# An antibody interface on mycothiol acetyltransferase

The binder, an antibody Fv, covers a mixed surface on a mycothiol acetyltransferase from Alphaproteobacteria. Its light chain lies against helices bearing exposed glutamates, while its heavy chain reaches across neighbouring loops to a hydrophobic patch where strands meet another helix. All structures and effects on binding described here are computed, and none has been tested by experiment.

Target sequence: MSAALHLARPEDIERLLGLVAAFHKEEGLESTDEARYAALIPLLEGIPHGCIYLIGPARAPLGYVIVTFGWSVEFGGMDGFVDEIYIRPAVRGRGIATEVLIQLPKALATAGLTALHLEVERENETAQRLYTRTGFRPRERYMLMSKTL

Starting binder: VH: DVQLQESGPSLVKPSQTLSLTCSVTGDSIRLGQWSWIRKFPGNRLEYMGYVDPFGGAEYNPSLKSRISITRDTSKNQYYLDLNSVTTEDTATYYCANFIGSYWGQGTLVTVSA VL: DIVLTQSPATLSVTPGNSVSLSCRASQSVKFLLHWYQQKSHESPRLLIKYASTLMSGIPSRFRGRGRGTRFRLSINSVETEDFGMYFCQQLGSSHWTFGGGTKLEIK

Structure prediction before any mutation:
């Protein structure tokens, strides 16, 4: 079975909430159902700040990917950032993430995105190899710095 | 402010294609999802479908064989094509954003021989 | 298709009184139901999304509630500007449908 991408719709909210809760638990992230709902529902409504794809069968998704949109003078316009990507543990190791990372940039390019970015842990050599073979390249002169507002 | 306005013919003959344009001002259509909805005589509303920014569209199953919704981001417009119309397609046609928080004024299309 | 049955078909009310409009779904749509108002010669106006979330700019006299198959729209102290058609819409399936509407008219 190939990994299909489906732009998530409002009726997918409860399935999506379950997947996001599982990912946040796996990553040790603290979030409530209320906070996850408040963050997800605007994206499902089609606000121009990001999008969500479900991976695999629409009625029984194998995972999801969330992309946020920005603007980069360096890359000449609208760009995207892979905010979250999650495959259920039971179906990992079957090439699903590779298919997603090949198909997703094609769909985003149709919407006019010029670049797609992500973060990966330095110690996660498996994920780094996956991203490299699907066309991502490290920007080693840079690091991410954040300030809570 | 986002504004939507329908344009196109008010009269179409049976078996022809009904073609409508929605012009959007006040925001770009590039990243949004954009819908067509129609209201029949007798106040029945029907969701016809929508186009997404990533090359996809979803259609009402009853219309799927004869409907097409497309867009042109350079003109900030999106379009309805409904093939093989009959008098039962007589309705007021609305363009709207995906969730229905912005609507056009509607355009009455009569299908008559 | 999920069928939405709105009742009553027509509701006559004196301004200042309160009313409640019903929308019943043929199968569960969870909370995925919208309420629209349409006045004569106007486009539909989204009042309430997802059963109970009041849209910005809609007066607080409007209130939605319900989940599953049974939903209600309440209007406290109806004002003359509230007369018109009211429609529910479900978003609980891959094909979105509307109810047949309730006409709210002056008694």
């Amino acid at each position: 079975m190939s990994a299909a991408l489906h732009l998530a719709r409002p009726e997918d909210i409860e399935r999506l909430l379950g997947l996001v809760a599982a990912f946040h638990k796996e990553e040790g992230l603290e979030s409530t159902d209320e906070a996850r709902y408040a963050a997800l529902i605007p994206l499902l409504e089609g606000i121009p700040h990001g999008c969500i794809y479900l991976i695999g069968p629409a009625r029984a998704p194998l995972g999801y990917v969330i992309v946020t949109f920005g603007w980069s003078v360096e890359f000449g316009g609208m760009d995207g950032f892979v905010d979250e990507i999650y495959i259920r543990p039971a179906v990992r190791g079957r090439g699903i993430a590779t298919e997603v990372l090949i198909q997703l940039p094609k769909a985003l390019a149709t919407a006019g995105l010029t670049a797609l970015h992500l973060e990966v842990e330095r110690e996660n050599e498996t994920a780094q190899r996956l991203y490299t073979r699907t066309g991502f390249r490290p920007r080693e002169r840079y690091m991410l710095m954040s300030k809570t507002l | 402010d986002v504004q939507l306005q329908e344009s196109g013919p008010s009269l179409v003959k049976p078996s022809q294609t009904l073609s409508l344009t929605c012009s959007v001002t006040g925001d770009s259509i590039r990243l949004g999802q954009w819908s067509w909805i129609r209201k029949f005589p007798g106040n029945r509303l029907e969701y016809m479908g929508y186009v997404d920014p990533f090359g996809g569209a979803e259609y009402n199953p009853s219309l799927k064989s004869r409907i097409s919704i497309t867009r042109d981001t350079s003109k900030n417009q999106y379009y309805l094509d409904l093939n093989s119309v009959t008098t039962e397609d007589t309705a007021t046609y609305y363009c709207a954003n995906f969730i229905g928080s912005y609507w056009g004024q509607g355009t009455l299309v009569t299908v008559s021989a | 298709d999920i069928v939405l049955t709105q009742s009553p078909a027509t509701l006559s009310v004196t301004p200042g009184n309160s009313v409640s409009l019903s929308c019943r779904a043929s199968q569960s749509v969870k909370f995925l139901l919208h309420w629209y108002q349409q006045k004569s010669h106007e486009s539909p106006r989204l009042l309430i999304k997802y059963a109970s979330t009041l849209m910005s700019g809609i007066p607080s006299r409007f209130r939605g509630r319900g989940r599953g198959t049974r939903f209600r729209l309440s209007i406290n102290s109806v004002e003359t500007e509230d007369f018109g058609m009211y429609f529910c819409q479900q978003l609980g399936s891959s094909h979105w449908t509307f109810g047949g509407g309730t006409k709210l008219e002056i008694k």

Numbering is sequential along each chain rather than following an antibody scheme. Residues marked heavy or light are the binder's, and all others are the target's. Each trial applies its swaps to the incumbent, the best design so far, and is compared with it.

## The hydrophobic patch and the light-chain loops

Trial 1 swaps F to I at heavy position 54 and F to T at light position 31. Heavy F54 lies among L7, C51, Y53, F69, A107, L108 and A111, and light F31 rests on I13 and Y37. With both swaps, the complex is predicted to be less stable. Heavy I54 reaches only Y53, A107 and L108, and light T31 makes no lasting contact. The smaller side chains probably bury less nonpolar surface.

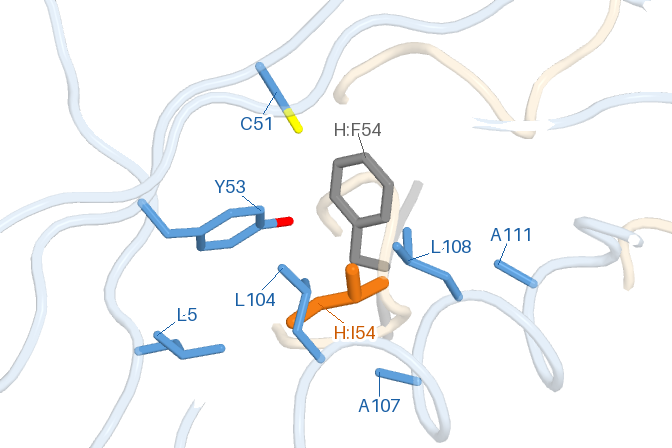
F to I at heavy position 54 near Y53, A107 and L108, with the old side chain gray, the new one orange and target residues blue. Here and below, any dashes link polar atoms that lie close in one sampled model; the text follows the consensus of the predictions, so the two can differ.

Trial 2 swaps S to D at light position 94 and W to D at light position 96. Light S94 hydrogen-bonds to R9 through backbone, and light W96 sits against P10. The variant shows a large loss of predicted affinity, and the model cannot place it reliably. Plausibly, a cover for the proline is lost while negative charge arrives near E11.

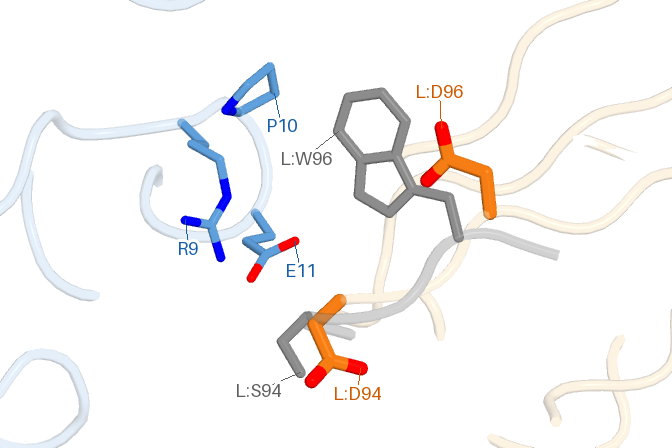
S to D at light position 94 and W to D at light position 96, near R9, P10 and E11.

Trial 3 swaps F to E at heavy position 54, in the hydrophobic patch, and I to V at heavy position 99, which touches E45. Given these swaps, the model expects much diminished binding and finds no dependable arrangement. Burying a carboxylate among nonpolar residues is the likelier cost, though the valine is not tested alone.

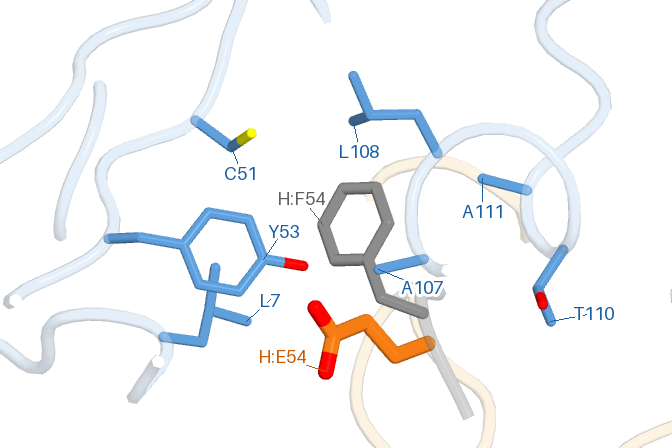
F to E at heavy position 54, laid onto the earlier design's pose, near L7, Y53, L108 and A111.

Trial 4 swaps D to G at heavy position 52, F to Y at light position 31 and L to F at light position 32. The old residues touch, respectively, L7, the I13 and Y37 pair, and E11. Modeling suggests that the binder loses much of its affinity. Its position is too uncertain to read contacts from, though the enlarged light-chain residues may crowd the facing helix.

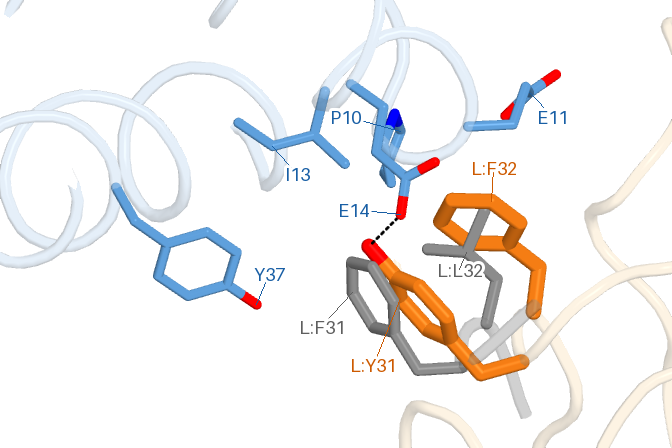
F to Y at light position 31 and L to F at light position 32, near E11, I13, E14 and Y37.

Trial 5 swaps F to V at light position 31, against I13 and Y37, and W to Y at light position 96, against P10. The variant's predicted engagement with the target fades sharply, and no trustworthy complex emerges. Shrinking both aromatic residues may leave the light chain too little grip. The starting design remains the incumbent.

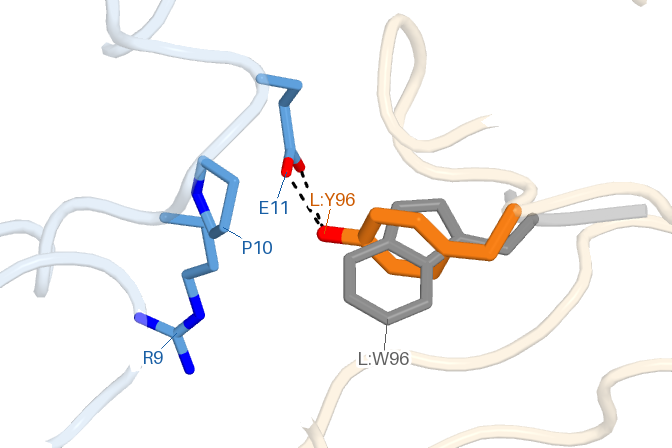
W to Y at light position 96, near R9, P10 and E11.

## CDR-H1 and the target's loops

Trial 6 swaps Q to R at heavy position 33 and G to D at heavy position 56. Heavy Q33 only grazes L7, L44, E45 and G46, and heavy G56 has no persistent contact. Assuming the binder acquires both, the modeled complex is more stable, and the pair is carried forward. Heavy R33 lies against L7 and G46 and hydrogen-bonds to the backbone of A8 and L44. Arginine's reach and hydrogen-bond donors suit exposed carbonyls, making it the likelier contributor, since heavy D56 makes no lasting contact in this design.

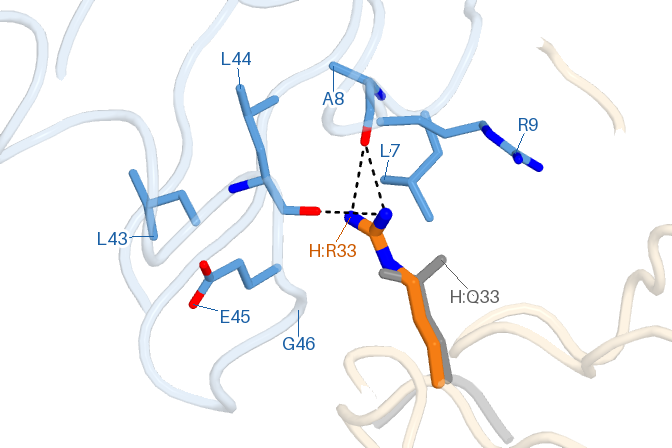
Q to R at heavy position 33, near L7, A8, L44 and G46.

Trial 7 swaps R to F at heavy position 30, S to W at light position 93 and W to D at light position 96. Heavy R30 touches A111, light S93 brushes R9 and E11, and light W96 covers P10. The result is a large predicted loss of affinity, with no reliable placement. Aspartate at light position 96 is shared with trial 2, which casts suspicion on it without isolating it.

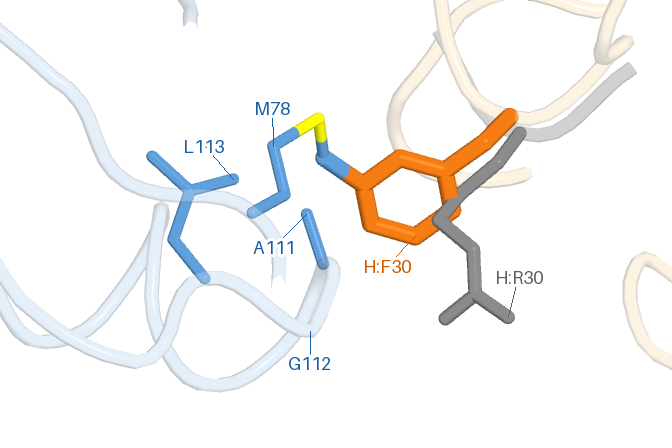
R to F at heavy position 30, near M78, A111 and G112.

Trial 8 swaps R to L at heavy position 33 and F to L at heavy position 54. The arginine bonds to the backbone of A8 and L44, and the phenylalanine contacts L7, Y53, A107, L108 and A111. Given these leucines, the model expects diminished binding. Heavy L33 still touches L7 and G46, but its side chain cannot hydrogen-bond, and heavy L54 retains only Y53 and A107. Either loss could account for the decline.

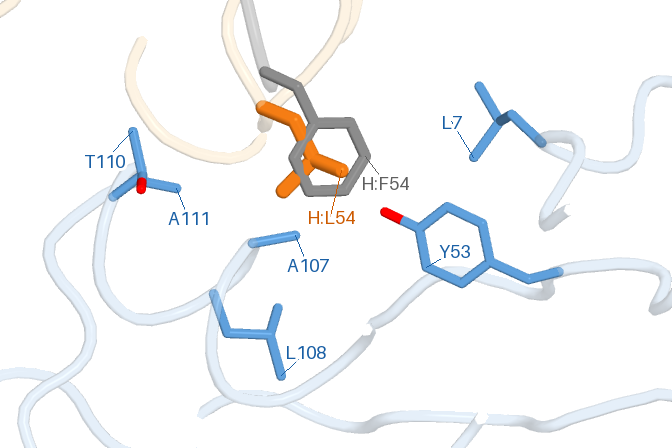
F to L at heavy position 54, near L7, Y53, A107, L108 and A111.

Trial 9 swaps G to R at heavy position 32, which skims G46, and F to Y at light position 31, which rests on I13 and Y37. Modeling suggests a steep fall in affinity. Heavy R32 reaches P48. Light Y31 keeps Y37 and hydrogen-bonds to E14 but leaves I13, while light R67 loses its salt bridge to E14. The new hydroxyl may disturb that charge pairing.

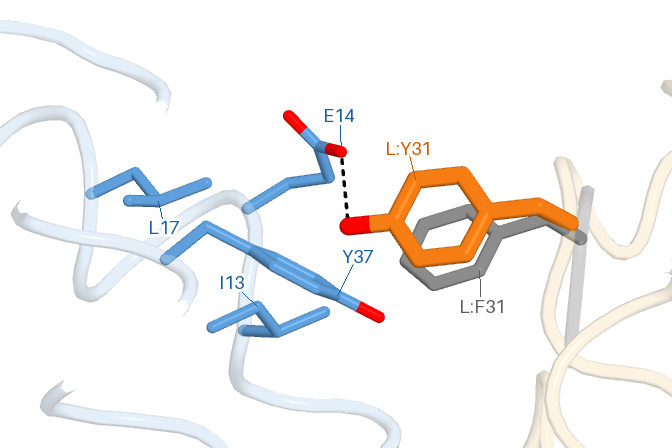
F to Y at light position 31, near I13, E14 and Y37.

Trial 10 swaps G to R at heavy position 32, beside G46, and Y to W at heavy position 50, which lies against R9. The variant's engagement is predicted to weaken greatly. The model settles on no convincing arrangement, so contacts cannot explain the result. The trial 6 design remains the incumbent.

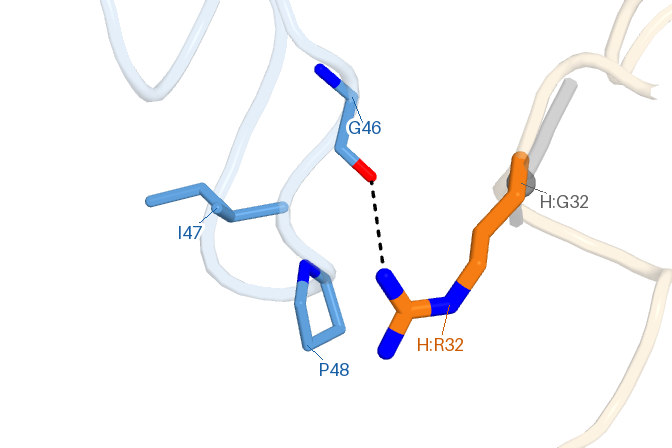
G to R at heavy position 32, near G46, I47 and P48.

## Around L7, R9 and P10

Trial 11 makes heavy-chain swaps of Y to W at position 50, D to A at position 52 and F to Y at position 98. The old residues touch, respectively, R9, L7, and the P10 and E45 pair. With all three, the complex is predicted to be more stable, and this variant becomes the incumbent. Heavy W50 now lies on L7, heavy A52 scarcely reaches it, and heavy Y98 keeps P10. Heavy E58 gains a salt bridge to R9, and heavy R33 also bonds to the L43 backbone. The small alanine may make room for the indole, a better partner for leucine than aspartate is, but no swap is isolated.

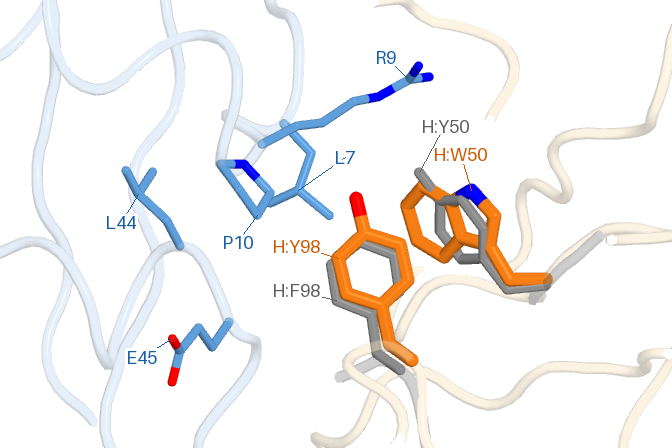
F to Y at heavy position 98 and Y to W at heavy position 50, near L7, R9, P10 and E45.

Trial 12 swaps R to M at heavy position 30 and G to N at heavy position 32. Heavy R30 now touches M78 and hydrogen-bonds to the backbone of A111 and G112, while heavy G32 skims G46. The variant shows a loss of predicted affinity. Heavy M30 keeps M78 and heavy N32 reaches P48, but the backbone bonds vanish, which suggests that packing does not replace arginine's polar tip.

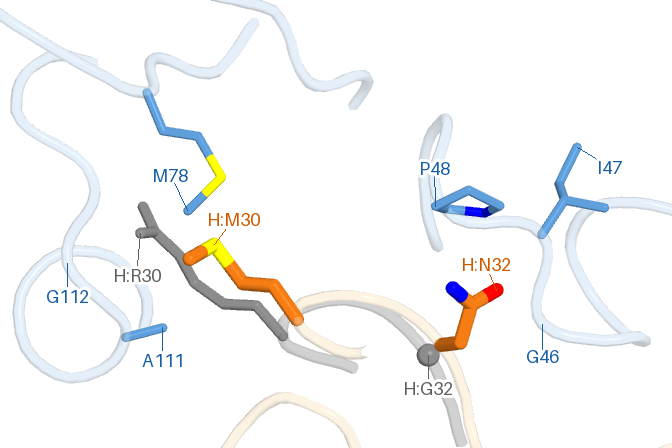
R to M at heavy position 30 and G to N at heavy position 32, near P48, M78, A111 and G112.

Trial 13 swaps R to N at heavy position 30, I to F at heavy position 99 and L to I at light position 32. The arginine holds M78, A111 and G112, the isoleucine touches E45, and the leucine spans P10 and E11. Given these swaps, the model expects greatly diminished binding. Heavy N30 hardly reaches M78, and heavy F99 stays on E45. Light I32 keeps only P10, and light F31 slips off I13 and E14. Both chains probably lose some hold.

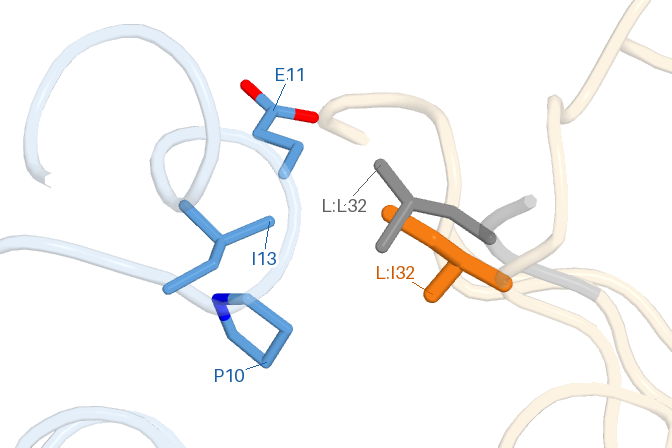
L to I at light position 32, near P10, E11 and I13.

Trial 14 swaps R to F at heavy position 33, which bonds to the backbone of A8, L43 and L44, and L to V at light position 91, which touches P10. Modeling suggests that the binder loses much of its affinity. Heavy F33, like the earlier leucine, keeps L7 and G46 without the hydrogen bonds, again pointing to their value. Light V91 nearly loses touch with P10, and heavy W50 leaves L7.

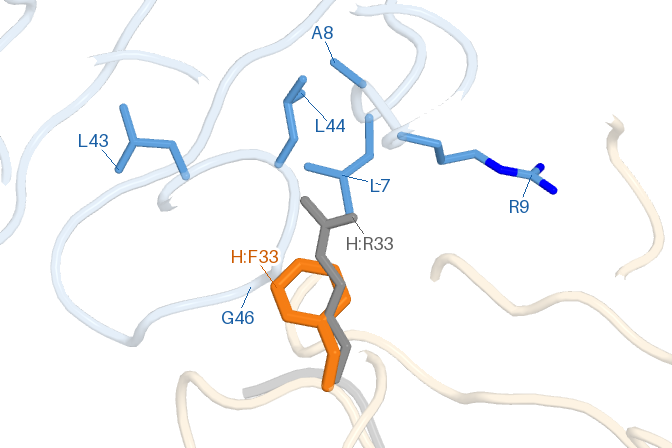
R to F at heavy position 33, near L7, A8, L43, L44 and G46.

## The edge around P48

Trial 15 swaps G to R at heavy position 32, which skims G46, and H to P at light position 95, which has no lasting target contact. The variant's predicted engagement intensifies, and both swaps are carried forward. Heavy R32 lies against P48, heavy W50 adds R9, and heavy D56 touches L7 and hydrogen-bonds to Y53. Light P95 still makes no steady contact, though it may stiffen its loop. The same arginine accompanied large losses in trials 9 and 10, so its value probably depends on the other residues present.

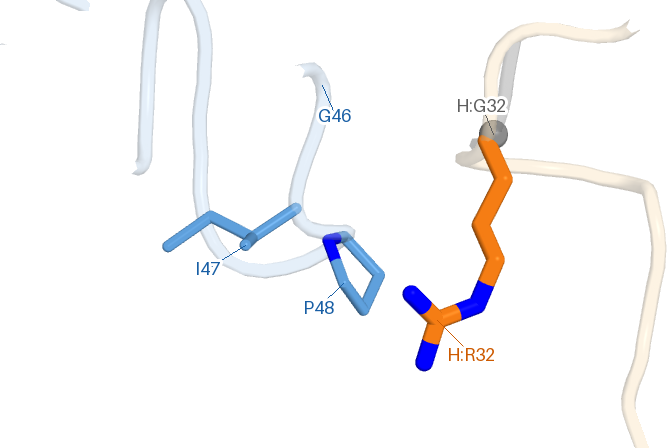
G to R at heavy position 32, near G46, I47 and P48.

Trial 16 swaps L to F at heavy position 31, which sits among P48, F69 and M78, and G to D at light position 92, which grazes E11. Assuming the binder acquires both, the modeled complex is less stable. Heavy F31 loses F69, heavy R30 leaves M78, and light K30 loses its salt bridge to E14. The ring may fit poorly, and light D92, still only grazing E11, may be repelled by it.

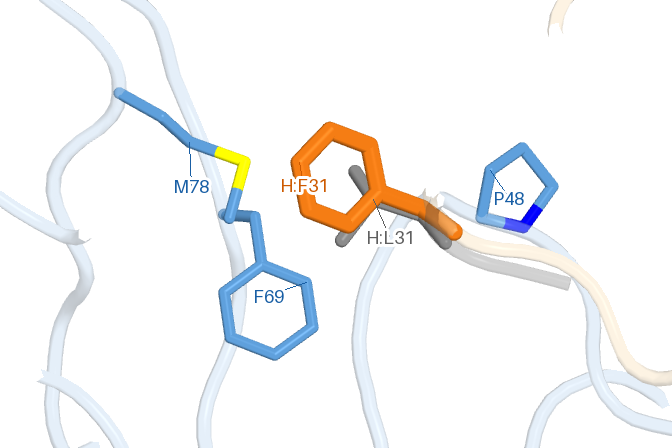
L to F at heavy position 31, near P48, F69 and M78.

## What the surface asks of a binder

The best design overall is that of trial 15, which has a confidently modeled interface and is predicted to bind far better than the start. It carries heavy R32, R33, W50, A52, D56 and Y98, together with light P95.

Final binder: VH: DVQLQESGPSLVKPSQTLSLTCSVTGDSIRLRRWSWIRKFPGNRLEYMGWVAPFGDAEYNPSLKSRISITRDTSKNQYYLDLNSVTTEDTATYYCANYIGSYWGQGTLVTVSA VL: DIVLTQSPATLSVTPGNSVSLSCRASQSVKFLLHWYQQKSHESPRLLIKYASTLMSGIPSRFRGRGRGTRFRLSINSVETEDFGMYFCQQLGSSPWTFGGGTKLEIK

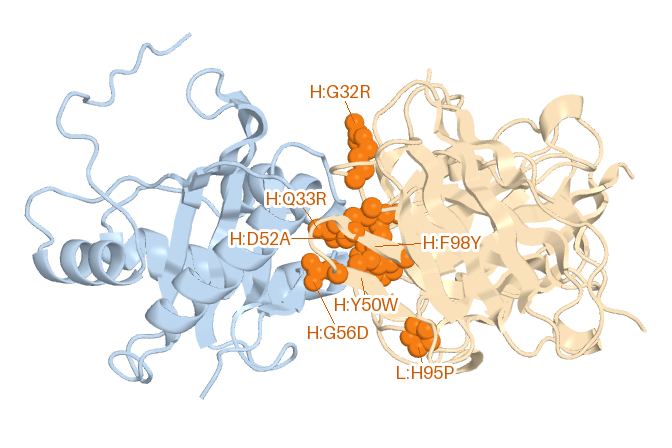
The whole final complex, with the target pale blue, the binder pale orange and side chains that differ from the start as orange spheres.

Because swaps always came in groups, the preferences at single positions are inferences. The predictions favor arginine at heavy positions 33 and 30, where it bonds to exposed backbone at A8, L43 and L44, and at A111, respectively. They favor phenylalanine at heavy position 54 on the hydrophobic patch, leucine at heavy position 31 against P48, F69 and M78, and tryptophan at heavy position 50, accompanied by alanine at 52, over L7 and R9.

On the light chain, they favor F31 against I13 and Y37, with light L32 and W96 covering P10. The best design also answers the target's charges, pairing light K30 and R67 with E14, light K49 with E45 and heavy E58 with R9, although these residues are never varied.

The predictions argue against replacing the backbone-binding arginines with nonpolar or short side chains, shrinking the aromatic residues at heavy position 54 and light positions 31 and 96, adding a hydroxyl to light F31, and placing acidic residues in the hydrophobic patch or beside P10 and E11.